Student: The target is the molybdopterin synthase sulfur carrier subunit from a Thermoprotei archaeon.

Target sequence: MKVKVLLASVFREAAGRKELEEEVPEGFKLADLLHELASRFQGAFNKVLTPSGEVNEDVLLFLNGMSLKKADLELKEGDLIMITSEVVGSR

Starting nanobody, numbered sequentially along its chain: QVQLQESGGGLVQAGGSLRLSCVASGRMDDLDFLVWFRQAPGKERKFVAAIVGIFKFYAESVKGRFTISRDNAKNTVHLQMNSLKPEDTAVYYCHSEDSDRDEDYWGKGTQVTVSS

Predicted structure:
Amino acid sequence: MKVKVLLASVFREAAGRKELEEEVPEGFKLADLLHELASRFQGAFNKVLTPSGEVNEDVLLFLNGMSLKKADLELKEGDLIMITSEVVGSR
Amino acid sequence: QVQLQESGGGLVQAGGSLRLSCVASGRMDDLDFLVWFRQAPGKERKFVAAIVGIFKFYAESVKGRFTISRDNAKNTVHLQMNSLKPEDTAVYYCHSEDSDRDEDYWGKGTQVTVSS
Repeated sequence: MKVKVLLASVFREAAGRKELEEEVPEGFKLADLLHELASRFQGAFNKVLTPSGEVNEDVLLFLNGMSLKKADLELKEGDLIMITSEVVGSR
Repeated sequence: QVQLQESGGGLVQAGGSLRLSCVASGRMDDLDFLVWFRQAPGKERKFVAAIVGIFKFYAESVKGRFTISRDNAKNTVHLQMNSLKPEDTAVYYCHSEDSDRDEDYWGKGTQVTVSS
């Protein structure tokens, strides 16, 4: 199934682009996708989730326009994820 | 070259409303990905709201009070700010990216001051 990820702030910088189309297995969770993105791009993606699996307080994570504090949701075909920082960091 | 111009800021009493506009000019005719940030004195710029295509995203602190929209007037995005609070006092910036050139576009900002 396919999902779209919109990236802003430091996440766009880490990935080198503002959007991704990801093909993921059925039953894949948002947390699984976030771990895969962290493995791929590193940088800011390593800090999206806390060790307890909650969304870090500096991160804004949206699924279909709804802000999330946890990422243990199953993804669906055509889901839209947006990841950005609540604060614009220095360069 | 894309240029962003914010307008609509000002002084308003708590509970009041303001409507911000961000107009793009130059070669970019499409504001498909626009983000509003704000910066309070002595603080970092913080996310306020984003519009990406038909999807709208809001910081928790403004959800239900602020509405981002794209006008039929081309190259304009609005931020309607209702039920304003003193903590909304900041310089508001619109920001857009050109995906083809990996460039950041920022306006000069518009001051919003909410008095109690």

Tutor: All the structures and binding effects here come from computation rather than measurement.

Student: What does Y58M/S99D/D102Y do in the first round?

Tutor: Predicted binding is about the same, so the starting nanobody remains the working design. Binder S99 rests against target K18, whereas D99 forms a salt bridge with target R12. Binder position 58 only grazes the target with either side chain, and position 102 makes no lasting contact.

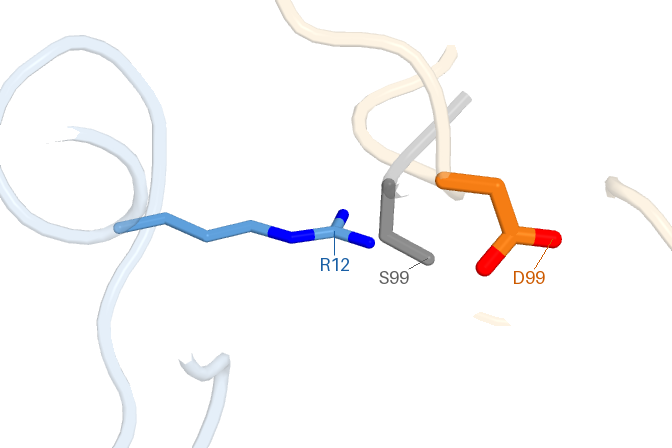
S99D beside target R12, with the old binder laid onto the new pose, the old side chain in gray, the new one in orange and the target residue in blue. Only one of the repeated predictions is pictured each time, with dashes for its possible hydrogen bonds; the text goes by what most predictions agree on, which may be fewer bonds.

Student: What about F33E/F57T/Y58F?

Tutor: That is a large predicted loss. In the working design, binder F33 lies against target A8, and binder F57 covers target F62, G65 and M82. The variant cannot be placed reliably, so its contacts are unknown. Putting polar groups against these nonpolar surfaces probably costs packing, but no single mutation can be blamed.

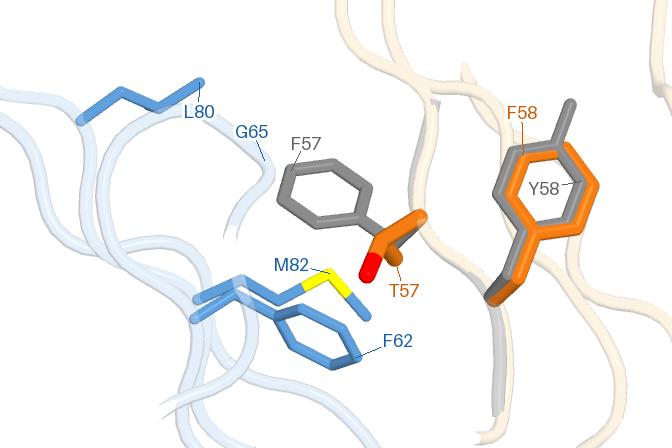
F57T and Y58F laid onto the earlier design's pose, near target F62, G65, L80 and M82.

Student: How does F57I/S99Q/D104W fare?

Tutor: It is expected to be a much weaker binder, again with no dependable pose. The binder gives up the F57 ring, the serine beside target K18, and the D104 charge that pairs with target R12. Isoleucine is still hydrophobic, but this round cannot separate its effect from the others.

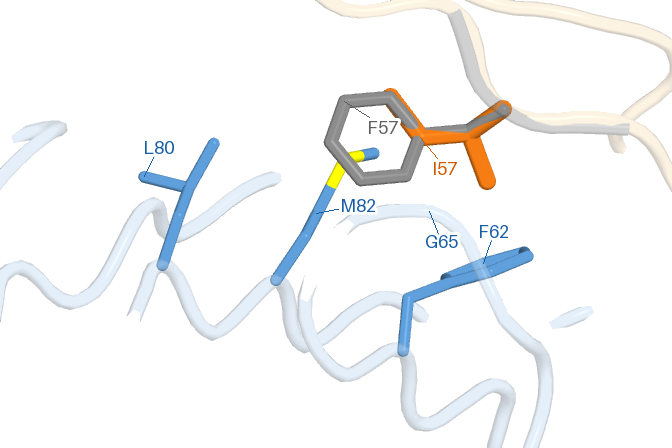
F57I laid onto the earlier design's pose, near target F62, G65, L80 and M82.

Student: And F57Q alone?

Tutor: Predicted binding is far weaker, and the variant has no reliable placement. This time position 57 is isolated. A flexible, polar glutamine seems a poor substitute for a flat ring on the hydrophobic patch around target F62 and M82.

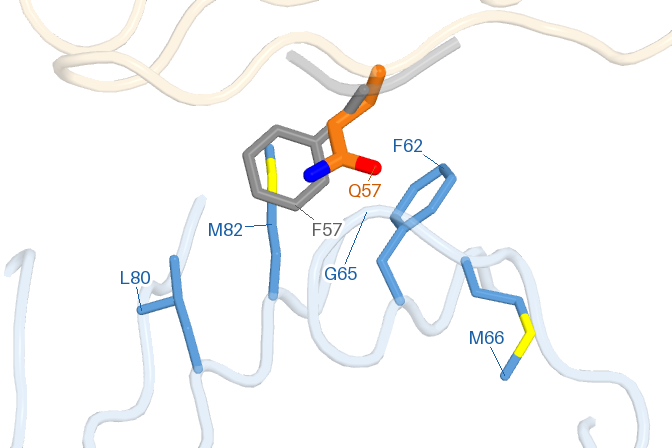
F57Q with target F62, G65, M66, L80 and M82.

Student: What happens with V52Y, in CDR2?

Tutor: It brings a large predicted gain and becomes the working design. Valine touches target L6; tyrosine keeps that contact and also hydrogen bonds to target E19. A longer side chain with a polar tip plausibly suits these strands, where a leucine sits near an acid. In CDR3, binder D98 gains a salt bridge with target K18 and binder S99 a backbone hydrogen bond to target R12, although binder E97 stops packing against that arginine.

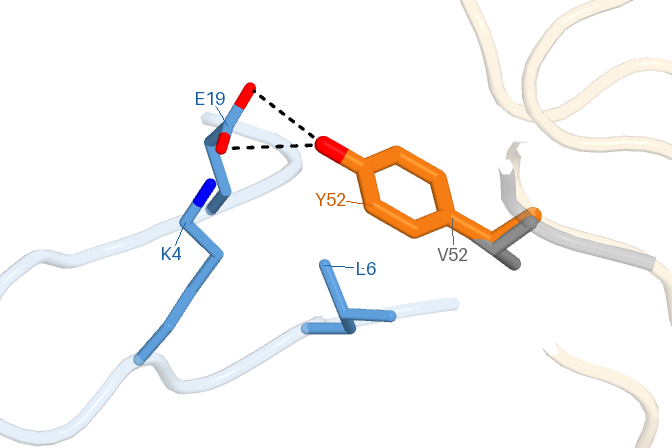
V52Y with target K4, L6 and E19.

Student: What does D32N/F57M do from there?

Tutor: The modelled interaction gets much weaker, so neither mutation is kept. Binder position 32 loses only a glancing contact with target K18. Binder M57 still meets target F62, G65 and M82, but misses L6, which the ring reaches. Binder F33 also loses target A8, and binder F47 loses target T84 and E86. Given F57Q, the missing ring is the likelier cause, though D32N may contribute.

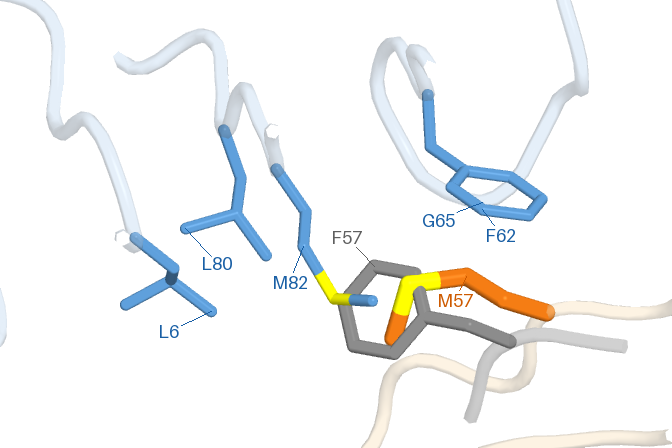
F57M with target L6, F62, G65, L80 and M82.

Student: How about L31N/F55Y/R101P?

Tutor: Together they are expected to help, and all three join the working design. In CDR1, binder N31 makes a backbone hydrogen bond to target K18, where leucine has no stable contact. Binder Y55 keeps phenylalanine's contact with target L80 and adds target N64. Binder R101 only skims target R12, while proline sits against target E13. Removing a positive charge near an arginine may be useful, but the credit belongs to the set.

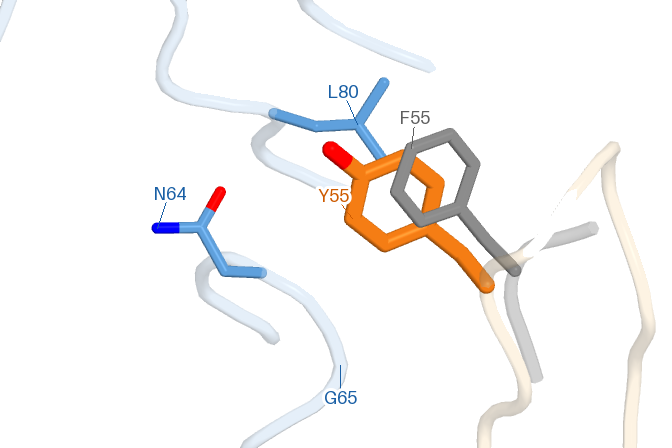
F55Y with target N64, G65 and L80.

Student: What comes of D100S?

Tutor: There is essentially no predicted change, and the working design keeps D100. Either side chain at this CDR3 position just brushes target R12, so the charge seems to matter little. New contacts elsewhere, including a hydrogen bond from binder Y52 to target K4, bring no net benefit.

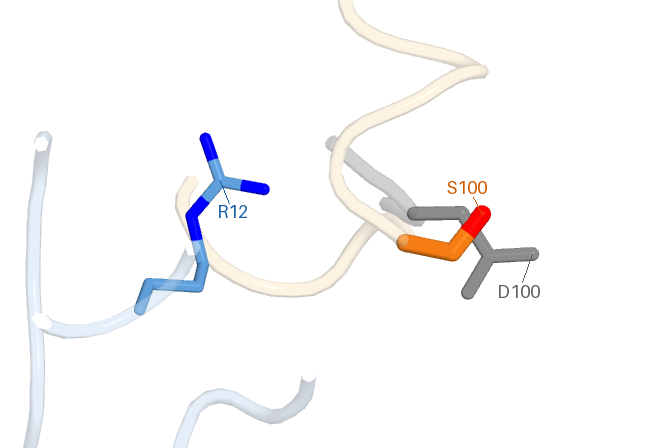
D100S with target R12.

Student: And D98G/S99D?

Tutor: Predicted binding is stronger, and this becomes the working design. Binder position 98 trades its salt bridge with target K18 for a backbone hydrogen bond to target R12. Position 99 switches the other way, leaving R12 to lie against K18 and hydrogen bond to its backbone. Binder D32 now forms a salt bridge with that lysine, and binder Y52 touches it too. Glycine's flexibility may let the loop settle differently, though neither mutation is tested alone.

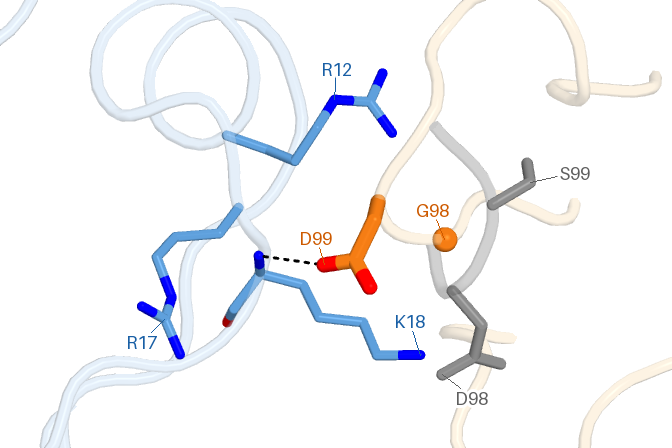
D98G and S99D with target R12, R17 and K18.

Student: What is the effect of F33S, in CDR1?

Tutor: It is expected to hurt, so F33 stays. The ring nestles among target L6, L7, A8 and M82, whereas serine only grazes target K18, probably leaving that nonpolar surface uncovered. Binder D104 also loses its salt bridge with target R12, although binder D100 gains a backbone hydrogen bond to that residue.

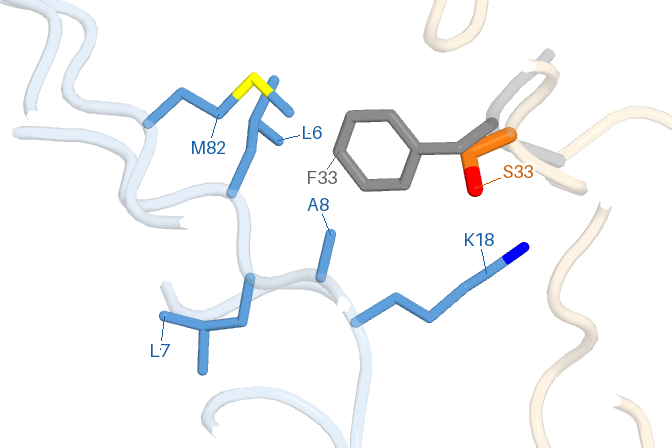
F33S with target L6, L7, A8, K18 and M82.

Student: What about D104W by itself?

Tutor: The modelled interaction gets weaker, and the mutation is dropped. Binder D104, in CDR3, pairs with target R12 but sits near the like charge of target E13. Tryptophan removes that possible repulsion and leans on target S9 and E13, yet R12 loses its salt bridges with both binder D104 and E97. The added packing apparently cannot compensate.

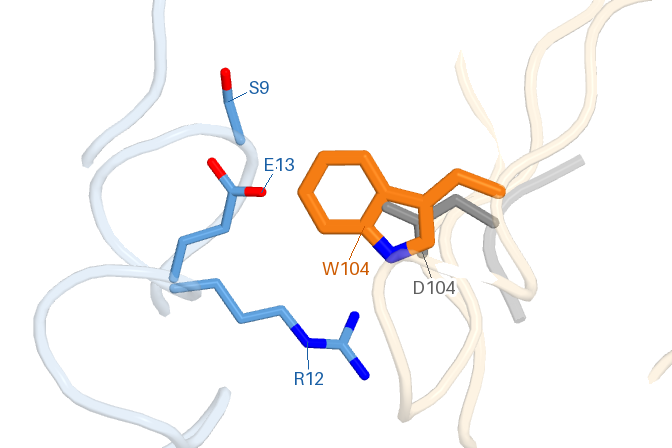
D104W with target S9, R12 and E13.

Student: How does E97Q turn out?

Tutor: Predicted binding holds about level, so E97 stays. The binder's glutamate lies along target R12, forms a salt bridge with it and hydrogen bonds to the backbone of target S9. Glutamine loses the salt bridge but keeps the rest, adding a hydrogen bond to the backbone of target L7 and contact with target A8. These may offset the missing charge.

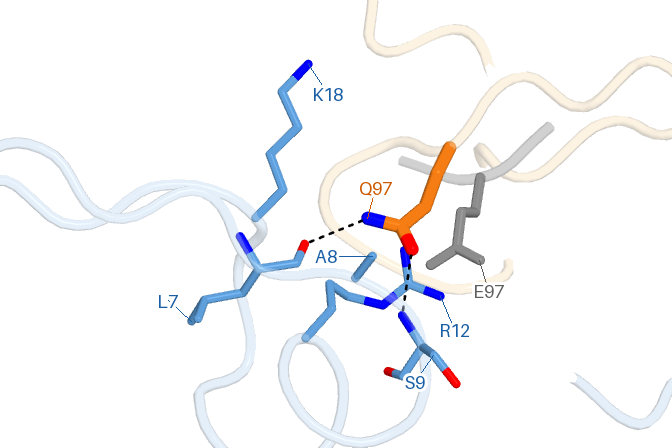
E97Q with target L7, A8, S9, R12 and K18.

Student: What does Y52V/E97D/D99E give?

Tutor: A large predicted loss, leaving the working design unchanged. Binder V52 hardly reaches target L6 and loses tyrosine's contacts with target K18 and E19. Binder D97 keeps the salt bridge with target R12 but not the bond to target S9. Binder E99 leaves K18 for a backbone hydrogen bond to R12, and binder D104 loses its salt bridge. The earlier V52Y round suggests that the reversal matters, but its share here is uncertain.

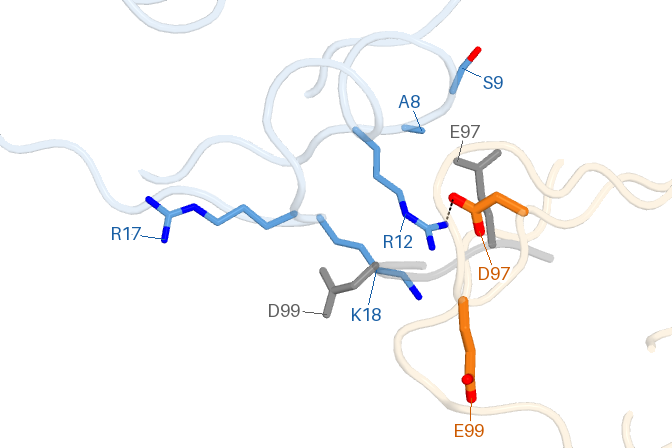
E97D and D99E with target A8, S9, R12, R17 and K18.

Student: And D99E on its own?

Tutor: The modelled interaction is about as strong as before, and D99 is retained. The longer glutamate exchanges a hydrogen bond to the backbone of target K18 for a salt bridge with its side chain, and also touches target R17. Either acid seems to fit this basic loop, so D99E alone is unlikely to explain the previous round.

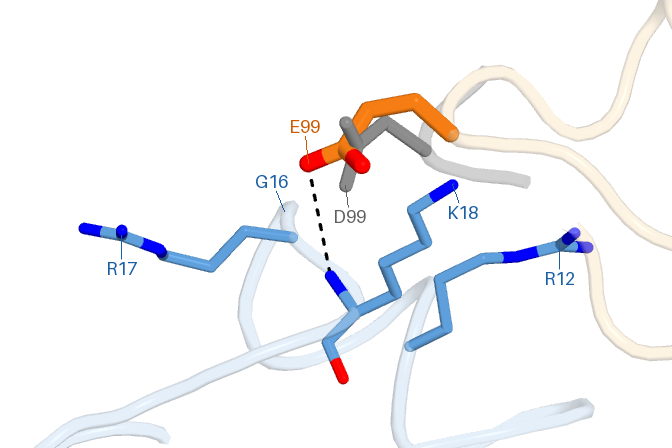
D99E with target R12, G16, R17 and K18.

Student: What happens with E97W?

Tutor: This variant is expected to be a weaker binder and is set aside. Tryptophan contacts target A8 and R12 and hydrogen bonds to the backbone of target L7, but loses glutamate's salt bridge and its bond to target S9. Binder N31 and D32 also lose their bonds to target K18. Since neutral glutamine is tolerated, bulk or the lost S9 bond is a likelier explanation than charge.

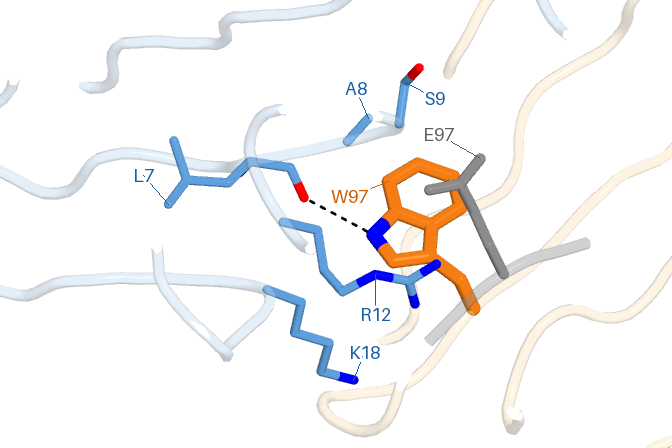
E97W with target L7, A8, S9, R12 and K18.

Student: How about G98Q?

Tutor: It is expected to make little difference, so G98 stays. Glutamine preserves the backbone hydrogen bond to target R12 and adds a hydrogen bond to target K18, while binder N31 and D32 lose their bonds to that lysine. This looks like an even trade, and it suggests that glycine is not essential here.

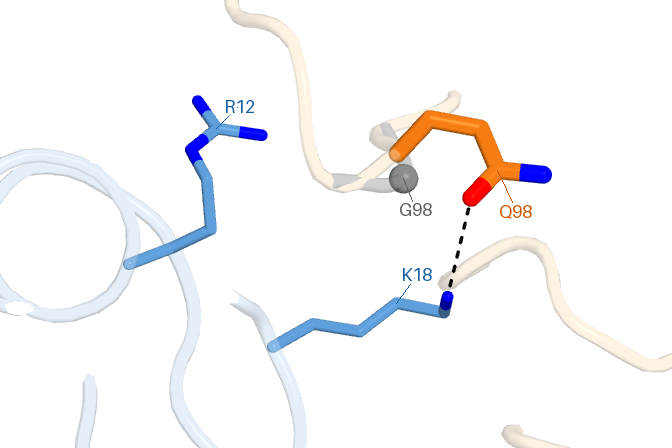
G98Q with target R12 and K18.

Student: Which design comes out best overall?

Tutor: The working design carrying L31N/V52Y/F55Y/D98G/S99D/R101P. It is expected to be a much stronger binder than the starting nanobody, and its interface is modelled with confidence.

Its sequence: QVQLQESGGGLVQAGGSLRLSCVASGRMDDNDFLVWFRQAPGKERKFVAAIYGIYKFYAESVKGRFTISRDNAKNTVHLQMNSLKPEDTAVYYCHSEGDDPDEDYWGKGTQVTVSS

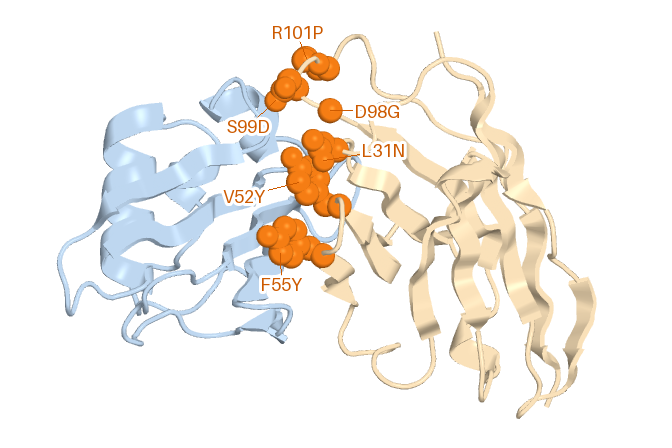
The whole final complex, with the target in pale blue, the binder in pale orange and the side chains that differ from the start as orange spheres.

Student: So what does this target want from a binder?

Tutor: The predictions favor aromatic side chains over its hydrophobic strands. Binder F57 covers the patch around target F62 and M82, binder F33 covers target L6 through A8, and binder Y52 combines contact with target L6 and a hydrogen bond to target E19. The framework also takes part: binder F47 lies against target L60, F62 and M82, while binder F37, R45 and W106 meet target V88. No round tests alternatives there.

Around target R12 and K18, the predictions favor acidic or polar side chains and backbone hydrogen bonds. That means aspartate at binder position 104, glutamate or glutamine at 97, glycine or glutamine at 98, and either acid at 99, with serine tolerated at 100. They argue against replacing the ring at 57, shrinking 33 to serine or 52 to valine, and putting tryptophan at 97 or 104.